# Side-chain substitutions in a nanobody against an acyl-CoA thioester hydrolase

The target was an acyl-CoA thioester hydrolase from Actinomycetes.

Target sequence: MATDARVADGGPGPALHSTTFRLSYADTDPAGILYYGAWFPWMERMQSEWFWLNDLRQDELKERHGFWTVTAHTACDYLEAVGLFDEIRIELRLGAVGRRSFEMLHRMVRTADDKVVARARIRIVAVSPGIDSVEIPALLRRHLDAWAQGARLTPTNSDQPTEATA

Starting nanobody, numbered sequentially along the chain: QVQLVESGGGLVQPGGSLRLSCAASGFNFRNSFMNWVRQPPGKGLEWVSDIIDEGDPFTYVDSVEGRFTIIRDNDKKMVYLQMTSLKTEDTAVYYCAKDEIRGNFLVPAHEGQGTQVTVSS

Predicted structure:
């Protein structure tokens, strides 16, 4: 595991999860330009959806599995100006995975010209009841390993998994 | 009692190198998250880098990426900041910091006394 390596922009593996939305007045300043914090609520929604789709409901992790996650670091590079009513595709990819933490990588793509307009890194840490960090639990690691291979774990019951598209 | 003691600062010429050390005690170091933050003259605190564990990903503020390396030794309860290609804008007091969980985030909460790094010709 790298202790001094830079976090790669696109990360390994395909995007497993993406969504498209149109910027609105909620995302822009009075001049109609995206305010610098506007990506963060969208990125949080992407993160929450990943946990949901993997049967790792964040609000149940502590009671069901004895761990949960917290955010240790967020960074966002703003590469192109975007504005009111631009259509954006947010792509979520797995970044580096360590012993106690992993990264979710977001790319924001303006669909009109397919240009990357922003990218972000969110470092997520496994924790246990109390305040101690823990190694990523086996359950979570299995889902991260599947993600790294372009897949989601299939439940053993009758539910059909969502096919990975990247 | 969380105790963090920084050392290794000094006066260095632009382009030079320094290695800062942080000795930790009074808490479970192996399970804790560690950072370097700095305070340039007349400015507020600025996050520099973090490291969660020896095998975990880490990040740096853009202005030092490629020049600084954060290193952690769990057995010795030490954090280091290896600085190379130093610039005058790197002049600051450097603090080692331990995080705490606040809400859904880890935030720096305890700092040592700091160590002065001065980069000037």
């Amino acid at each position: 595991m790298a202790t001094d390596a830079r976090v790669a922009d696109g990360g390994p593996g395909p995007a497993l999860h993406s969504t498209t939305f149109r910027l609105s007045y909620a995302d822009t300043d009075p001049a109609g330009i995206l305010y610098y914090g506007a990506w963060f609520p969208w990125m949080e929604r992407m993160q929450s959806e990943w946990f949901w789709l993997n049967d790792l409901r964040q609000d149940e992790l502590k009671e069901r599995h004895g761990f949960w996650t917290v955010t240790a670091h967020t960074a966002c590079d703003y590469l192109e100006a975007v504005g009111l009513f631009d259509e954006i595709r947010i792509e979520l990819r797995l970044g580096a995975v360590g012993r106690r933490s992993f990264e979710m990588l977001h790319r924001m793509v303006r669909t009109a010209d397919d240009k990357v307009v922003a990218r972000a890194r969110i470092r997520i840490v496994a924790v246990s009841p109390g305040i101690d960090s823990v190694e990523i639990p086996a359950l979570l690691r299995r889902h991260l390993d599947a993600w790294a291979q372009g897949a989601r774990l299939t439940p053993t019951n009758s539910d059909q998994p969502t096919e990975a598209t990247a | 009692q969380v105790q963090l003691v920084e050392s290794g600062g000094g006066l260095v010429q632009p382009g030079g190198s320094l290695r800062l050390s942080c000795a930790a005690s009074g808490f479970n170091f192996r399970n804790s998250f560690m950072n370097w933050v700095r305070q340039p003259p007349g400015k507020g605190l600025e996050w520099v880098s973090d490291i969660i564990d020896e095998g975990d990903p880490f990040t740096y503020v853009d202005s030092v990426e490629g020049r600084f390396t954060i290193i952690r030794d769990n057995d010795k309860k030490m954090v280091y900041l290896q600085m190379t290609s130093l610039k005058t804008e790197d002049t600051a007091v450097y603090y080692c910091a331990k995080d705490e969980i606040r809400g859904n985030f880890l935030v720096p909460a305890h700092e040592g006394q700091g160590t002065q790094v001065t980069v000037s010709s």

All structures and binding effects here were model predictions, and experiments might show something different.

## 1. D56→E

D56→E, in the binder's CDR2 loop, was predicted to bind about as well as the starting design. The start had no reliable placement on the target, whereas in the variant E56 lay against target G98 and R99 and hydrogen-bonded to the R99 backbone. These contacts brought no clear advantage, and D56 stayed.

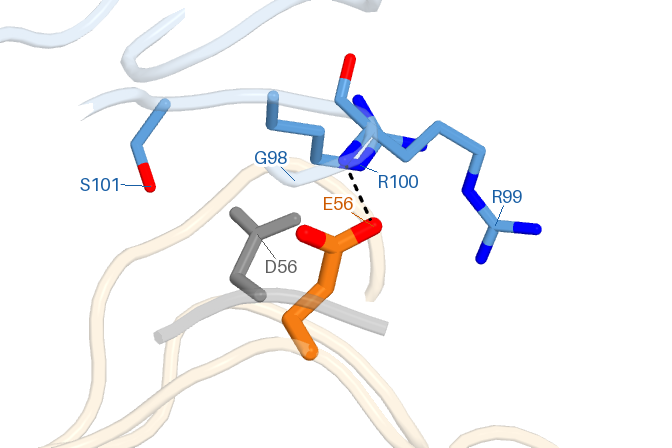
D56→E near target G98, R99, R100 and S101, with the old side chain gray, the new one orange and target residues blue. Each close-up shows one of several predicted models, with close polar atoms joined by dashes; the text follows the consensus of the predictions, so the two can differ.

## 2. I52→T

The I52→T variant's predicted affinity stayed about level with that of the start. Threonine made this CDR2 side chain smaller and more polar, but neither design settled convincingly on the target, so contacts could not be compared. I52 was retained.

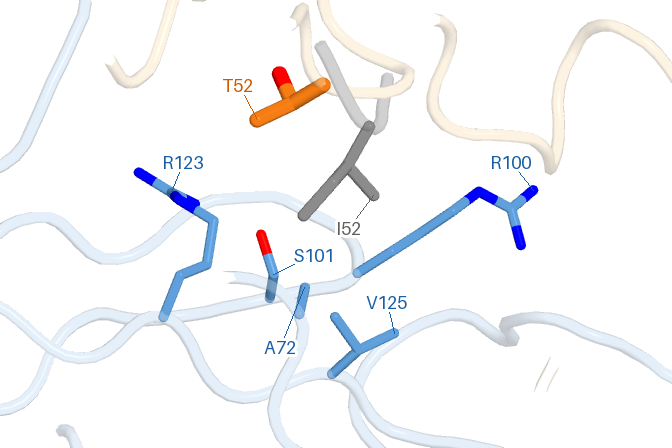
I52→T with target A72, R100, S101, R123 and V125.

## 3. L106→S

L106→S, in CDR3, weakened the computed affinity and was dropped. Serine offers much less nonpolar surface than leucine, so lost hydrophobic packing was a plausible cause, although the binding geometry was too uncertain in both designs to confirm it.

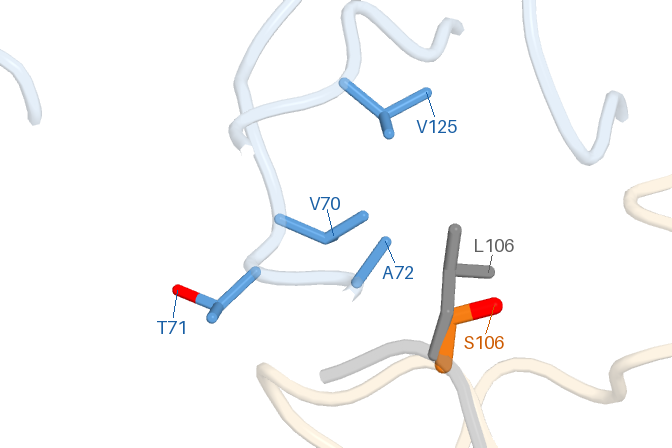
L106→S beside target V70, T71, A72 and V125.

## 4. I101→F

Compared with the start, still the best design so far, I101→F was predicted to bind worse. It put a larger, rigid aromatic ring in place of a branched aliphatic side chain in CDR3. No dependable contacts were available to explain the loss, and I101 stayed.

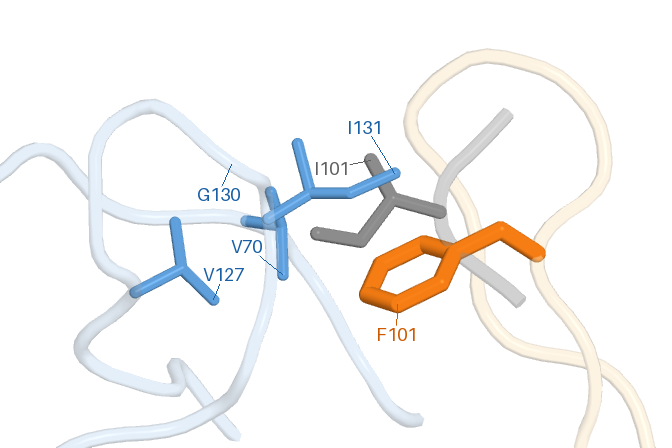
I101→F with target V70, V127, G130 and I131.

## 5. D53→M

When D53→M was introduced into CDR2, modelled binding stayed about the same. The contacts of D53 were unresolved, while M53 rested against target R100. Methionine can pack along an arginine but cannot pair with its charge, so a gain and a loss may have cancelled. The substitution was not kept.

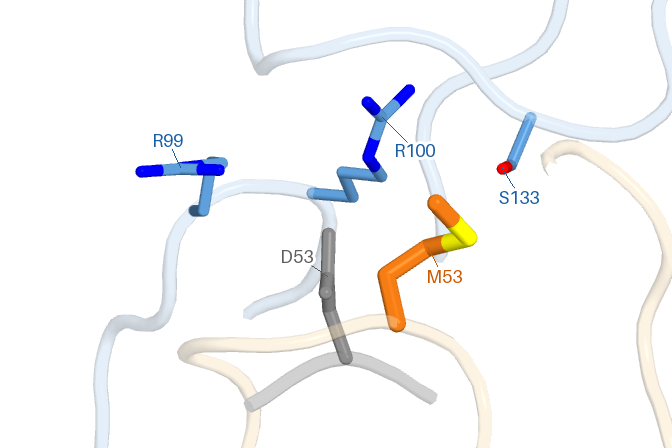
D53→M near target R99, R100 and S133.

## 6. F105→Y

F105→Y was roughly equivalent to the start in predicted binding. It added a hydroxyl to a CDR3 aromatic ring, but neither complex was defined well enough to show what the ring touched. F105 remained.

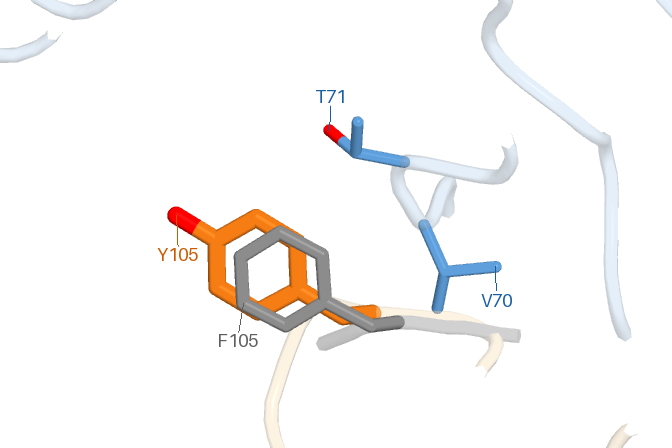
F105→Y beside target V70 and T71.

## 7. P57→Y

The P57→Y variant's expected affinity remained close to that of the start. P57 had no trustworthy contacts to compare, whereas Y57 reached from CDR2 to target A96, V97, G98 and R123, hydrogen-bonding to the backbones of V97 and G98. A well-connected side chain did not by itself make a better design, and proline stayed.

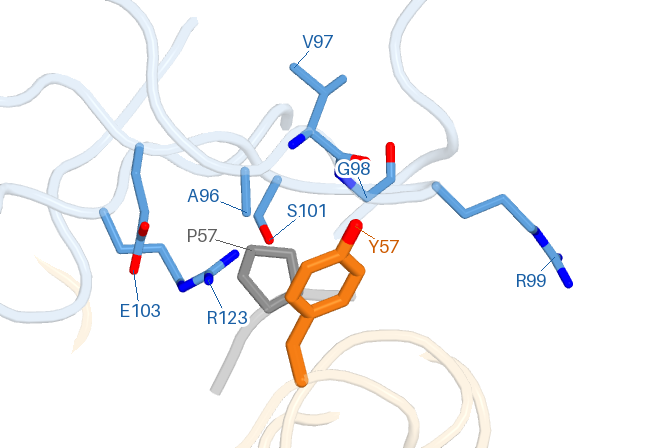
P57→Y among target residues including A96, V97, G98 and R123.

## 8. N31→D

N31→D, in CDR1, improved predicted affinity and gave the best design so far. Where the start had lacked a settled position, D31 formed a salt bridge with target R100 and packed against target I131. Its backbone also hydrogen-bonded to target S133, including a bond between the two main chains.

Asparagine and aspartate have nearly the same shape, so the likely source of the gain was the new negative charge facing an arginine. D31 was carried forward.

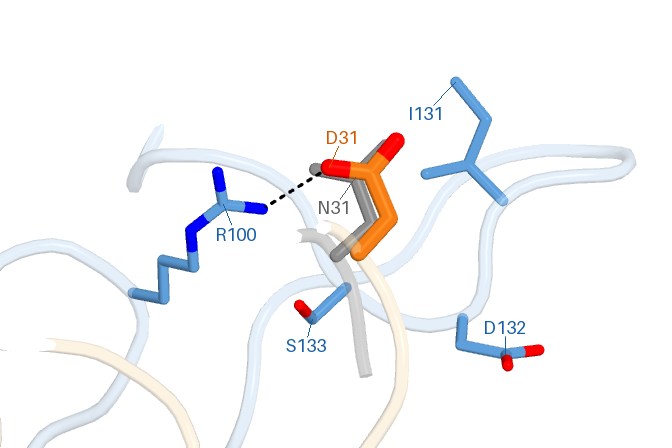
N31→D with target R100, I131, D132 and S133.

## 9. I101→F with D31 present

Against the new best design, I101→F bound far worse in the prediction and was discarded. I101 had packed against target V127, but with F101 the nanobody could no longer be placed reliably. Together with variant 4, this suggested that the spot accommodated a compact aliphatic group better than an aromatic ring.

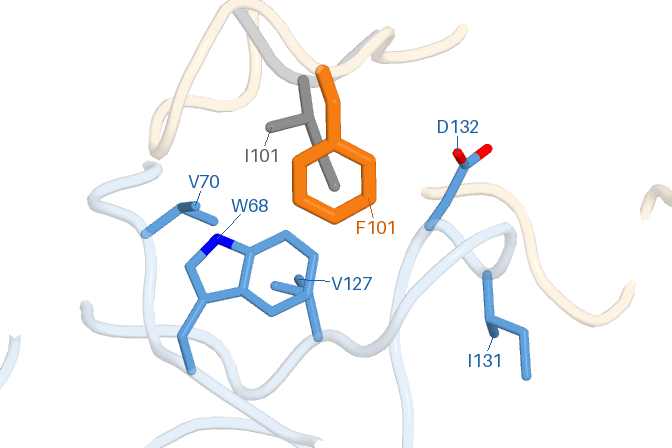
I101→F laid onto the earlier design's pose, with target W68, V70, V127, I131 and D132.

## 10. D50→G and T59→I

When D50→G and T59→I were introduced together on either side of the CDR2 loop, predicted binding improved, and both were kept. D50 had formed a salt bridge with target R123, whereas G50 made no persistent contact. I59 lay against target H73, as T59 had. Elsewhere, binder I52 gained packing against R123, and the backbone of binder P57 lost its hydrogen bond to that arginine.

Removing the aspartate may have freed R123 to settle against I52, and isoleucine may have offered H73 a better nonpolar surface. Neither substitution was tried alone, so the credit belonged to the pair.

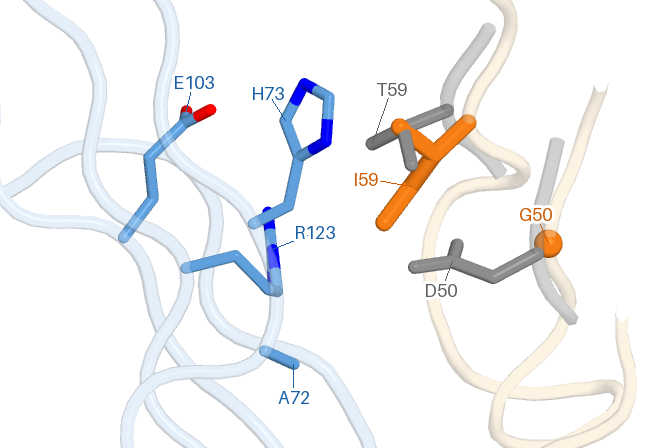
D50→G and T59→I with target A72, H73, E103 and R123.

## 11. F33→L

F33→L, in CDR1, gave stronger computed binding than the best design so far and was adopted. F33 had packed against target A72, which L33 only grazed, and binder S32 lost a hydrogen bond to target D132. These losses did not explain the improvement, although the smaller side chain may have eased crowding.

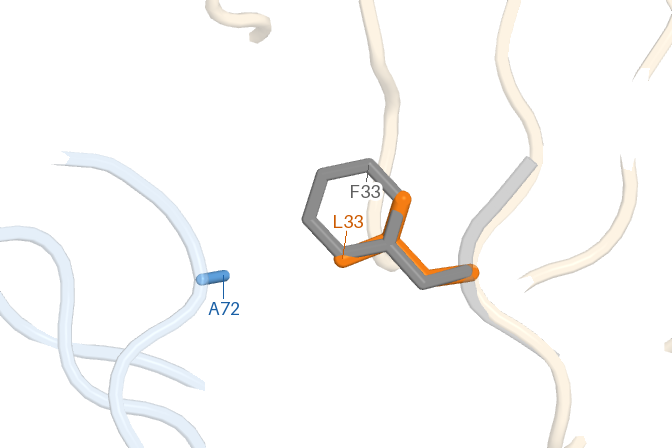
F33→L beside target A72.

## 12. D31→L

The D31→L variant's predicted affinity fell below that of the best design so far. Leucine preserved the packing against target I131 and the backbone hydrogen bonds to target S133, but gave up the salt bridge to target R100. Binder I52 also lost contact with target V125, and binder D62 lost a salt bridge to target R121, while binder S32 regained its bond to target D132.

The missing charge at position 31 was the simplest explanation, though the more distant losses may have contributed. D31 stayed.

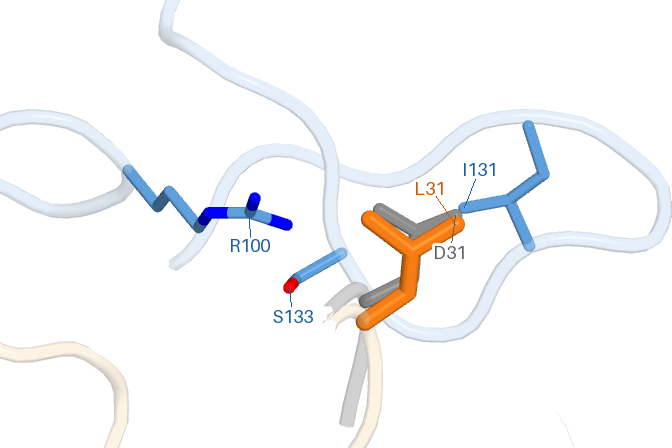
D31→L with target R100, I131 and S133.

## 13. F58→D

F58→D, at the end of the CDR2 loop, improved modelled affinity and was carried forward. Neither residue kept up a contact with the target, so no direct interaction accounted for the gain. Binder L33 picked up packing against target V125, while binder I52 lost its contact with V125 and binder D62 lost its salt bridge to target R121.

A small shift in how the nanobody sat, or long-range attraction to the arginine-rich site, could have been responsible.

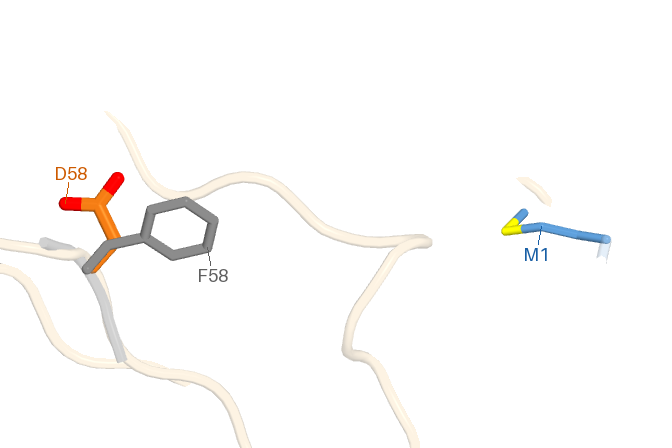
F58→D shown with target M1.

## 14. F105→Y in the updated binder

Versus the best design so far, F105→Y was predicted to bind about equally well, echoing variant 6. Both rings lay against target T71, which suggested that the ring supplied the contact and the hydroxyl added little. F105 was retained.

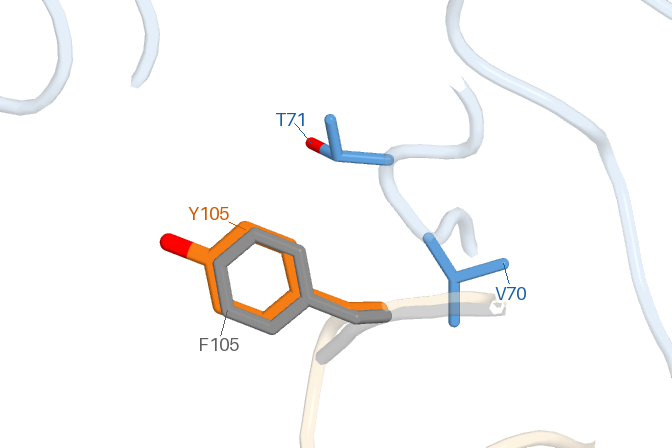
F105→Y alongside target V70 and T71.

## 15. D31→I

When D31→I was introduced, predicted binding weakened, and D31 again stayed. Isoleucine maintained the contacts with target I131 and S133, and binder S32 recovered its hydrogen bond to target D132, but the salt bridge to target R100 disappeared. Asparagine, leucine and isoleucine had now all fared worse than aspartate, pointing to charge as the feature that mattered here.

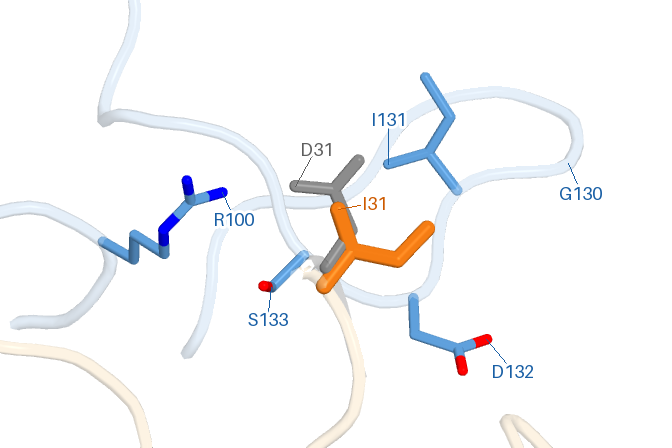
D31→I near target R100, G130, I131, D132 and S133.

## The best design and what the predictions favored

Variant 13 was the best overall, combining N31→D, F33→L, D50→G, F58→D and T59→I. It was predicted to bind far better than the start, with moderate confidence in the modelled interface.

Final sequence: QVQLVESGGGLVQPGGSLRLSCAASGFNFRDSLMNWVRQPPGKGLEWVSGIIDEGDPDIYVDSVEGRFTIIRDNDKKMVYLQMTSLKTEDTAVYYCAKDEIRGNFLVPAHEGQGTQVTVSS

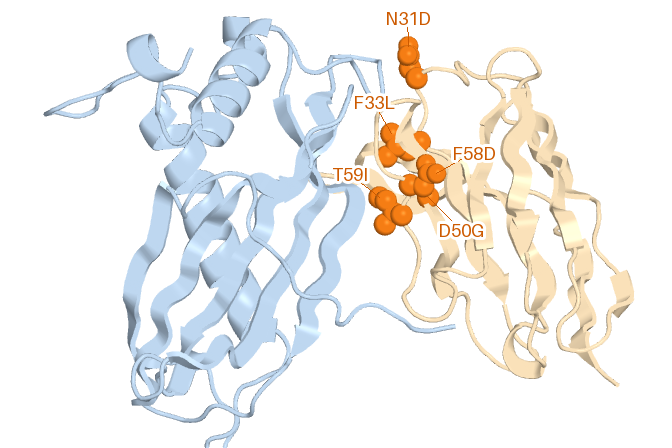
The whole final complex, with the target pale blue, the binder pale orange and side chains that differ from the start as orange spheres.

The predictions favored acidic side chains facing the target's loop arginines. The best-supported example was binder D31 against target R100. In the final model, binder D53 also paired with target R99 and R100, binder D56 hydrogen-bonded along target R99 to S101, and binder D62 and E65 paired with target R6. Binder K98 supplied the reverse pairing with target D132. These other roles rested on the structure alone, since substitutions at 53 and 56 had made little difference in the poorly placed start and the rest were never varied.

Along the target's strands, the predictions favored medium-sized aliphatic side chains: binder L33 on V125, I52 on R123, I59 on H73 and R123, I101 on V127, and L106 on V70, A72 and V125. Aromatic rings fitted at binder W47, against target H73, and at position 105, where phenylalanine or tyrosine served against target T71. The backbones of binder N104 and L106 also hydrogen-bonded to that of T71. Away from direct contact, aspartate was preferred to phenylalanine at 58, and glycine at 50 was favored in combination with I59.

The predictions argued against removing the negative charge at binder position 31, placing phenylalanine at 33 or especially at 101, and trading the leucine at 106 for a small polar serine.